Designing a minibinder against peptide-methionine (S)-S-oxide reductase

The target is peptide-methionine (S)-S-oxide reductase from Flavobacteriaceae.

Target sequence: MKKVFKVGFGGGCHWCTEAVFMALKGVEKVEQGYISPKENPTNFSEAVIVHYFPGVIELKDLVAVHLDTHRSTENHSMRNKYRSGIYYFKKSDKQTLVDIINEEQQNFDNPLITAILPFGAFKSSEERFHRYYFNDMEKPFCKTHIAPKIKLLKEKYAKHLSSSVL

Starting binder sequence: SEEERKELLKEIDEQLKEVDKFYKDVMKQLKEKGLDTEENKKKMKKAYKKAKSELEKIKKNIDDVFEAKVQLKEAEYAVNVVAIYLLAQQ

Predicted complex (target, then binder):
């Protein structure tokens, strides 16, 4: 019986973030919506919850993909809506994420601004938005904003891509 | 529904105000970073004006609440992408 772990990701439009993680092998499902951190439970920002099978894909691989598929070194006024963050559900994952981010910093010329935050609350977006763009990559928004991210996954993370994407 | 339409109109008005504030914040940040060239200011102003125009169009012609919500987010994201690109130059 395979265990399923959870982790939250924010940092860009959650339509784009959903499409990126849905493309990965080992991801069971992606919940599209808004996440608040435990210390600020009413402060929601666009995010997804990723459900994954460790052993097929690891937390470090998910983090690496996330940091490469959003502007993880750029702090700007839009971060209120697109907070760059990784949300942990288990206390033991906090230090694991700290270690992963410290290692990943070596791959970036500028300081990573992605925060490691305890999960507080989740609000799901309307069902009609779920997988809206993933199901039709020919839409103009997909070609402009999602397809370049999928291309990066094909070039750099091919071993983690679902066979349906390859 | 009429209630969903009323909520959407309120959201659009809020986004119009947020786009104005966003534009001012980005222009300030470009200056602080020394990136406020005439070319960059022109690009940001063009993206801002386009976003405002798209939001006003959506407000005037709401036929389908879901499609209007899609169009709102696409317009907002488009101006965000331009701002992020300009601010990331070094």
């Amino acid at each position: 019986m395979k265990k399923v772990f959870k982790v939250g990701f924010g940092g860009g439009c959650h339509w784009c973030t959903e499409a990126v993680f849905m493309a990965l092998k080992g991801v069971e499902k992606v919940e599209q919506g808004y996440i608040s951190p435990k210390e600020n439970p009413t402060n929601f920002s666009e995010a997804v919850i990723v459900h994954y099978f460790p052993g097929v894909i690891e937390l470090k691989d998910l983090v690496a993909v996330h940091l490469d598929t959003h502007r993880s070194t750029e702090n700007h006024s839009m971060r209120n809506k697109y907070r760059s963050g990784i949300y942990y559900f288990k206390k033991s994952d906090k230090q694991t994420l700290v270690d992963i981010i410290n290692e990943e910093q070596q791959n970036f010329d500028n300081p990573l601004i992605t925060a490691i935050l305890p999960f507080g609350a989740f609000k799901s977006s309307e069902e009609r938005f779920h997988r809206y763009y993933f199901n039709d990559m020919e839409k103009p928004f997909c070609k402009t904003h999602i397809a370049p991210k999928i291309k990066l996954l094909k070039e750099k993370y091919a071993k983690h891509l679902s066979s349906s994407v390859l | 529904s009429e209630e969903e339409r009323k909520e959407l109109l309120k959201e659009i008005d809020e986004q119009l105000k947020e786009v104005d504030k966003f534009y001012k914040d980005v222009m300030k940040q470009l200056k602080e970073k020394g990136l406020d060239t005439e070319e960059n200011k022109k690009k940001m102003k063009k993206a801002y004006k386009k976003a405002k125009s798209e939001l006003e169009k959506i407000k005037k012609n709401i036929d389908d609440v879901f499609e209007a919500k899609v169009q709102l987010k696409e317009a907002e994201y488009a101006v965000n992408v331009v701002a992020i690109y300009l601010l990331a130059q070094q």

All structures and changes in binding described here come from computation, and none has been measured.

1. What happens when the binder takes Q29S+V70I+N80I, the first mutation in helix 1 and the others in helix 3? Prediction: This variant is disfavored by the calculation. Two polar amides give way to a small hydroxyl and a branched hydrocarbon, while valine grows by a carbon. Neither the starting design nor the variant can be placed reliably on the target, so contacts cannot explain the result. The starting design remains the reference, the running best on which each variant is built and against which it is judged.

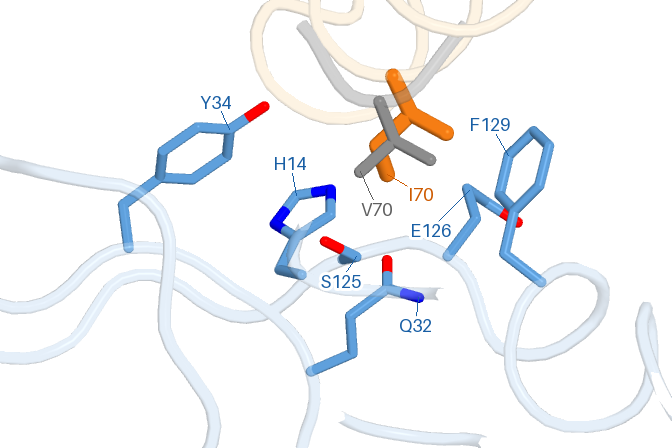
V70I, with the old binder overlaid on the new pose, shows the old side chain in gray, the new one in orange and target residues including His14, Glu126 and Phe129 in blue. In every panel, a dashed line is a polar contact in that particular model; only those that persist from model to model count as bonds in the text.

2. How does the binder fare with K73A, in helix 3? Prediction: The calculation disfavors it. Alanine removes a positive charge and most of a long, flexible side chain. The binding position is uncertain both before and after, so we cannot point to a lost partner on the target. The reference keeps Lys73.

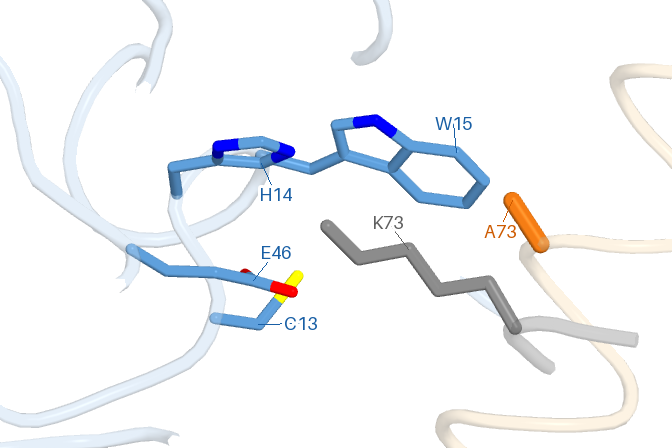
K73A is shown with target Cys13, His14, Trp15 and Glu46.

3. What about V70G, also in the binder's helix 3? Prediction: It is disfavored relative to the starting design. Glycine has no side chain to bury and tends to loosen a helix, which may be the cost here, although there is still no dependable pose in which to check. Val70 stays.

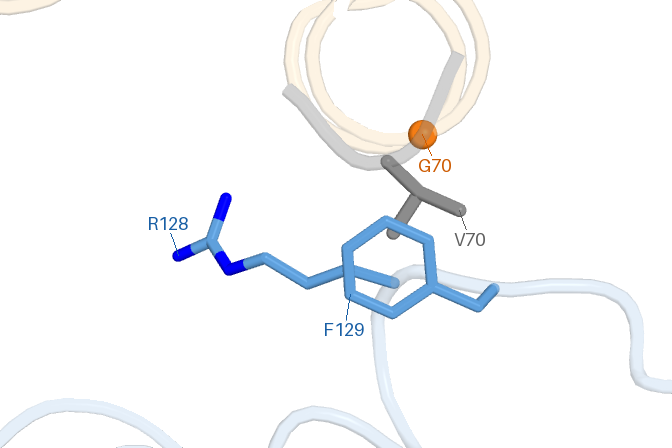
V70G is shown near target Arg128 and Phe129, with the old binder overlaid on the new pose.

4. What follows from E18M+V81S+A88G, with one mutation in the binder's helix 1 and two in helix 3? Prediction: The calculation favors this variant. A credible pose now appears, in which binder Met18 rests against target Met78, a pairing of flexible, nonpolar side chains that glutamate would presumably suit less well. Binder Ser81 only grazes target His145, and binder Gly88 makes no lasting contact. Because the mutations arrive together, this comparison cannot credit any one of them. All three enter the new reference.

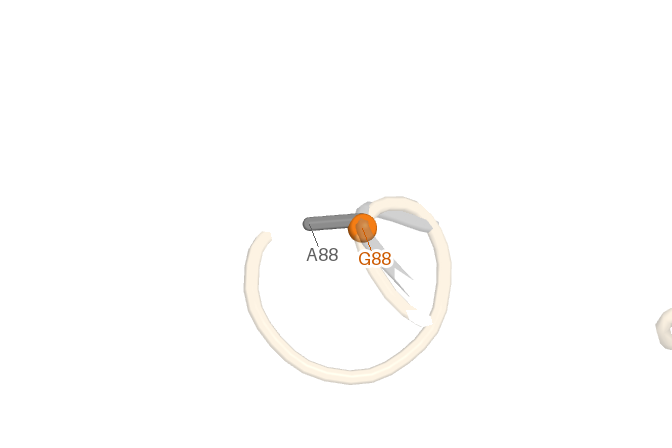
A88G is shown with the old binder overlaid on the new pose and no target residue near enough to draw.

5. How does N80F, in the binder's helix 3, change the picture? Prediction: It is strongly favored by the calculation. Binder Asn80 had no consistent partner, whereas Phe80 lies against target His76 and Met78. An aromatic ring offers a broad face to both a histidine ring and a methionine side chain, so the gain probably comes from covering surface that the small, polar asparagine left unused. Phe80 is carried forward.

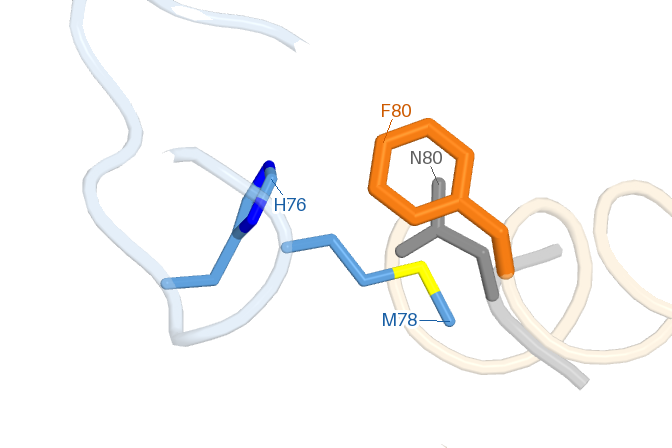
N80F is shown with target His76 and Met78.

6. What does S81V do, returning this helix 3 position of the binder to its original residue? Prediction: The reversal is disfavored. In the current reference, binder Ser81 forms a hydrogen bond with target His145. Valine has no hydroxyl to offer and merely brushes the histidine. This variant isolates one mutation from the earlier trio and suggests that serine contributes through that bond, at least with Phe80 present. The reference retains Ser81.

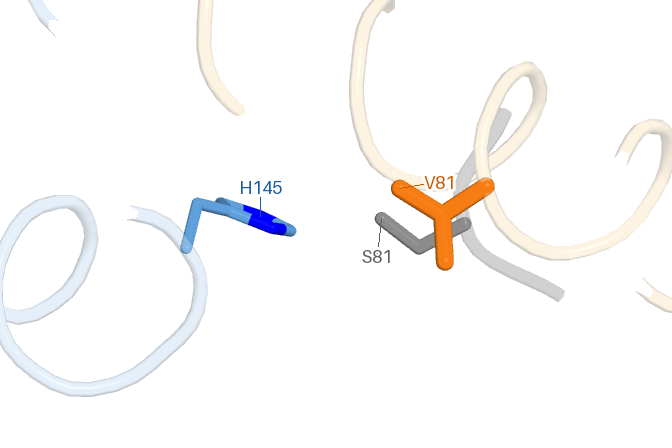
S81V is shown beside target His145.

7. What is the effect of E76Q, which keeps the shape of a binder helix 3 side chain and removes its charge? Prediction: The calculation disfavors the mutation. Like glutamate, binder Gln76 sits against target Met78, Lys81 and Tyr82 and hydrogen-bonds to Tyr82, but it cannot keep the salt bridge with Lys81. Elsewhere, binder Lys73 loses its hydrogen bond to target Tyr82, and binder Gln29 gains one to the backbone of target Asn75. With the packing preserved, the missing charge is the likeliest cause. Glu76 stays.

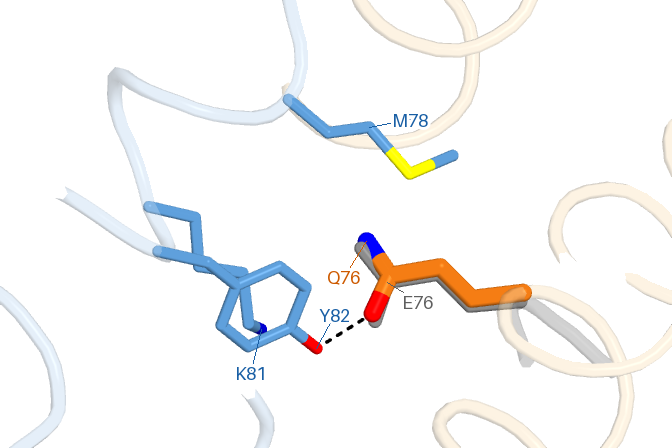
E76Q is shown with target Met78, Lys81 and Tyr82.

8. Where does K33L+Y77K+S81V, spanning the binder's helices 1 and 3, leave us? Prediction: This variant is strongly disfavored, and it no longer has a reliable pose. In the reference, binder Lys33 only skims target Glu74, and binder Ser81 bonds to target His145. Binder Tyr77 does much more, nestling among target Cys13, Tyr82, Phe141 and His145 and hydrogen-bonding to the Cys13 backbone. Lysine seems a poor fit for that largely aromatic site, but S81V is already disfavored alone and the blame cannot be divided. None of these mutations is kept.

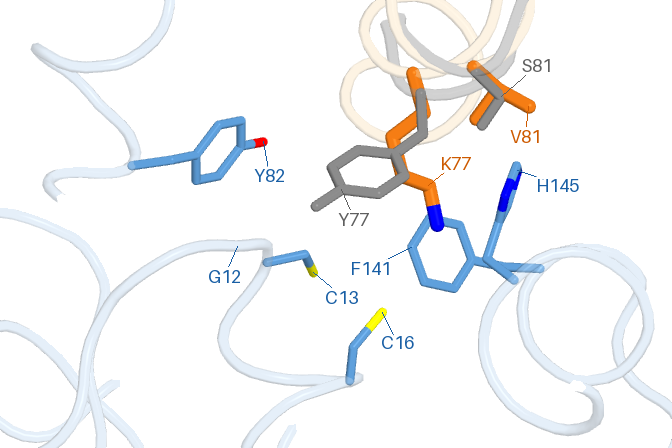
Y77K and S81V are shown with target Cys13, Tyr82, Phe141 and His145, with the variant overlaid on the earlier design's pose.

9. How is F66D, in the binder's helix 3, received? Prediction: The calculation weighs heavily against it. Binder Phe66 lies against target Arg128 and Phe129. Asp66 keeps contact with the arginine and forms a salt bridge to it, but loses Phe129. Binder Lys69 also comes near the like charge of target Arg128, and binder Lys21 and Asp25 let go of target Ser77. A new salt bridge apparently cannot repay the loss of aromatic packing and the shifts that accompany it. The reference keeps Phe66.

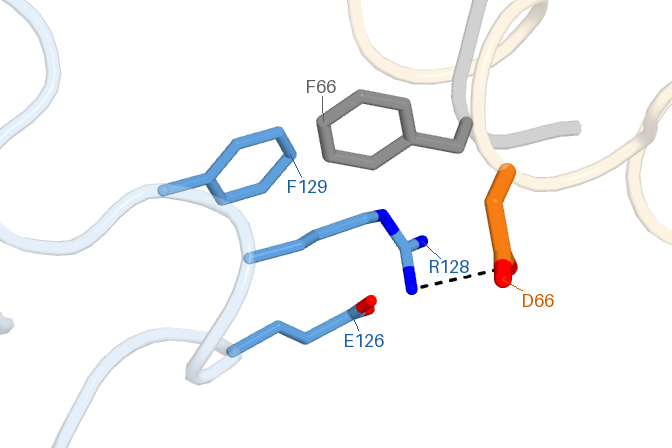
F66D is shown with target Glu126, Arg128 and Phe129.

10. What happens with K73N, a shorter, neutral side chain in the binder's helix 3? Prediction: It is disfavored by a wide margin. Binder Lys73 stretches along target Cys13, Trp15 and Phe141, makes a salt bridge with Glu46 and hydrogen-bonds to Tyr82, though it also lies near the positive Lys81. Asn73 retains only the contact with Trp15. Binder Val70 and Glu74 pick up new contacts, while others are lost. Since alanine was also disfavored here, the site probably needs both the reach and the charge of lysine. Lys73 remains.

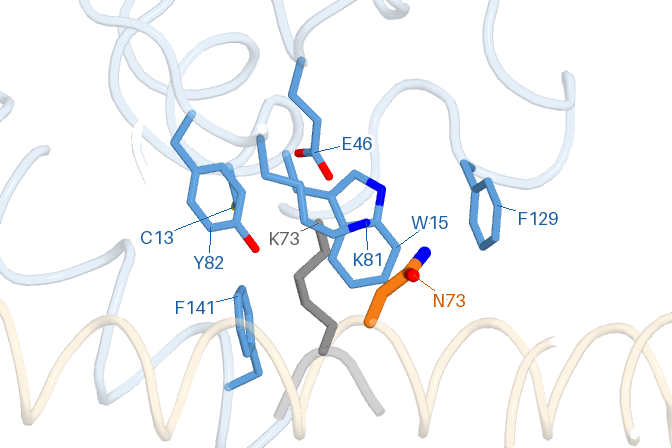
K73N is shown among target Cys13, Trp15, Glu46, Lys81, Tyr82 and Phe141.

11. What does the binder make of K21M+K69H+Y77L, the first in helix 1 and the others in helix 3? Prediction: The calculation strongly disfavors the combination. No trustworthy pose remains. In the reference, binder Lys21 touches target Ser77, and binder Lys69 forms a salt bridge with target Glu126 while leaning on Phe129. Histidine is shorter and mostly neutral, so it would struggle to keep that bridge. Leucine at binder position 77 is hydrophobic but lacks tyrosine's ring and hydroxyl. Any of these changes could contribute, and the reference stays as it is.

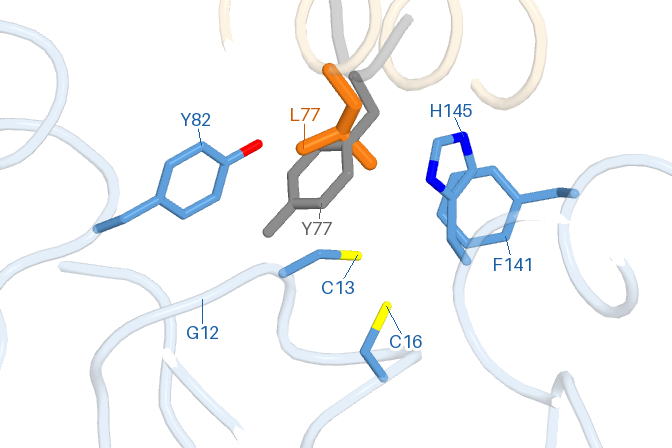
Y77L is shown with target Gly12, Cys13, Cys16, Tyr82, Phe141 and His145.

12. And what of E76S+Y77L+A78G, at consecutive positions in the binder's helix 3? Prediction: This variant is also heavily disfavored. Its placement on the target becomes uncertain. Serine gives up the charge that binder Glu76 presented to target Lys81, and leucine again replaces the binder's Tyr77 ring. Binder Ala78 had only a glancing contact with target His145, but glycine may weaken the helix there. Every variant lacking Tyr77 has lost its pose, which points to the tyrosine without isolating it. Nothing is carried forward.

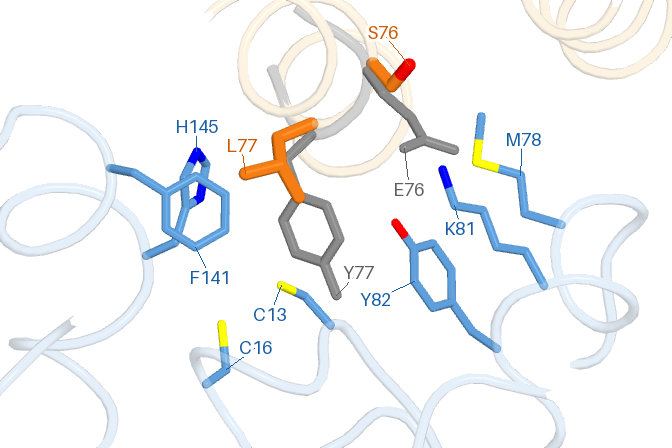
Y77L and E76S are shown with target Cys13, Met78, Lys81, Tyr82, Phe141 and His145, with the variant overlaid on the earlier design's pose.

13. How does S81L, a larger side chain in the binder's helix 3, compare? Prediction: Leucine is strongly disfavored by the calculation. It packs against target His145 but gives up the hydrogen bond that serine made. Binder Phe80 and Ile84 gain packing, while binder Lys73 loses its bond to target Tyr82 and binder Lys21 leaves target Ser77. Taken with the valine result, this suggests that the position needs a small hydrogen-bonding group and that extra bulk disturbs the neighboring contacts. Ser81 stays.

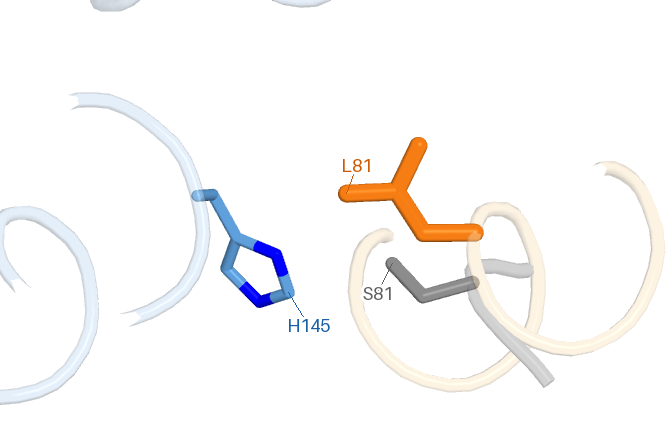
S81L is shown beside target His145.

14. What comes of I84D, toward the end of the binder's helix 3? Prediction: The mutation is favored. Binder Ile84 simply rested against target Arg71. Asp84 keeps that contact and adds a hydrogen bond to target His76 and a salt bridge with Arg79, so a carboxylate appears to suit this basic patch better than a hydrocarbon does. Elsewhere, binder Gln29 bonds to the target's Asn75 backbone, and binder Tyr77 and Phe80 reach target Cys16 and Tyr82, respectively. The binder's Lys21 and Asp25 lose contacts with target Ser77, and its Lys69 leaves target Phe129. Asp84 joins the reference.

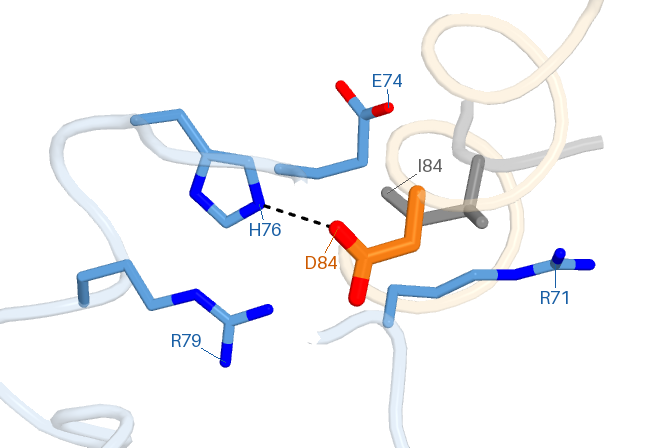
I84D is shown with target Arg71, Glu74, His76 and Arg79.

15. What does F22L do in the binder's helix 1? Prediction: The calculation comes out in favor of it. Binder Leu22 packs against target His76 and Met78, as phenylalanine did, and its backbone now hydrogen-bonds to target Ser77. Binder Lys21 regains its contact with that serine, while binder Tyr77 loses touch with target Cys16. The smaller side chain may let helix 1 settle more closely against the target without giving up its hydrophobic contacts. Leu22 is carried forward.

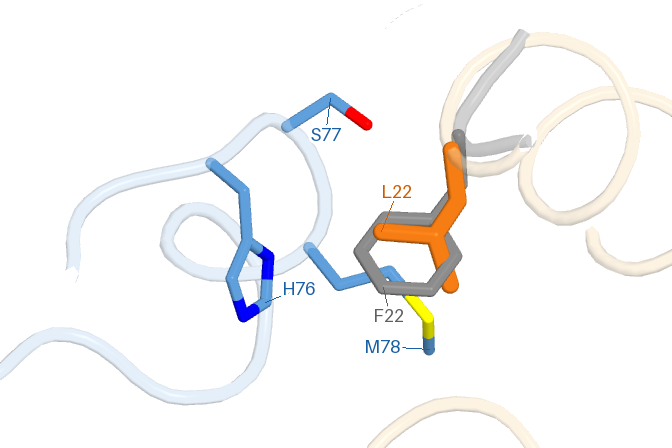
F22L is shown with target His76, Ser77 and Met78.

16. How does M18F+F66A+E74R, across the binder's helices 1 and 3, fare? Prediction: It is sharply disfavored by the calculation. Binder Met18 lay against target Met78 and Lys81, whereas the more rigid Phe18 only grazes target Ser77. Binder Ala66 still touches target Arg128 but loses Phe129, as aspartate did. Binder Arg74 keeps glutamate's packing on target Phe141 despite the reversed charge. Binder Val70 and Tyr77 gain some packing, but Tyr77 loses its bond to the target's Cys13 backbone. The losses at positions 18 and 66 are plausible causes, though this variant isolates neither. The reference is unchanged.

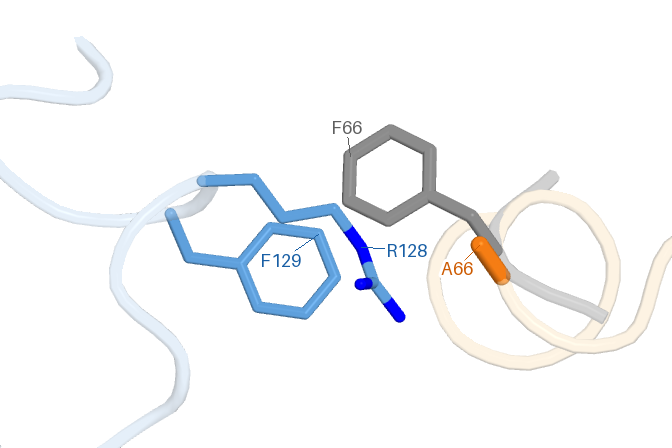
F66A is shown with target Arg128 and Phe129.

The best design overall is variant 15, which carries E18M+F22L+N80F+V81S+I84D+A88G. The calculation strongly favors it over the starting design and models its interface with confidence.

Final binder sequence: SEEERKELLKEIDEQLKMVDKLYKDVMKQLKEKGLDTEENKKKMKKAYKKAKSELEKIKKNIDDVFEAKVQLKEAEYAVFSVADYLLGQQ

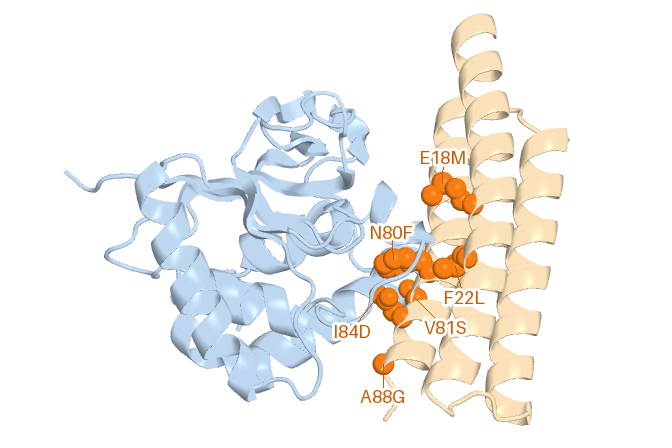
The whole final complex is shown with the target in pale blue, the binder in pale orange and the side chains that differ from the start as orange spheres.

What, then, does this target want from a binder? The predictions favor an interface carried by helix 3, with support from helix 1. At its center, they favor a long, positive side chain at binder position 73, running past target Trp15 to Glu46, and an acid at 76 facing target Lys81. Tyrosine at 77 fills the site around target Cys13, Tyr82, Phe141 and His145, although it was only ever replaced alongside other mutations.

Around target His76 and Met78, the predictions favor nonpolar cover from the binder, with an aromatic ring at 80, leucine in preference to phenylalanine at 22 and, on less direct evidence, methionine at 18. At one end of the helix 3 contact, they favor a ring at binder position 66 against target Arg128 and Phe129. At the other, they favor polar partners, with a small hydroxyl at 81 for target His145 and an acid at 84 for target His76 and Arg79.

The changes to avoid, by these predictions, are shortening binder Lys73, neutralizing Glu76, placing a hydrophobic side chain at 81, trading the ring at 66 for a charge and, probably, removing Tyr77. An acid is favored at 84, where it adds to existing packing, and disfavored at 66, where it displaces packing, so a new salt bridge is best judged by what the old side chain was already doing.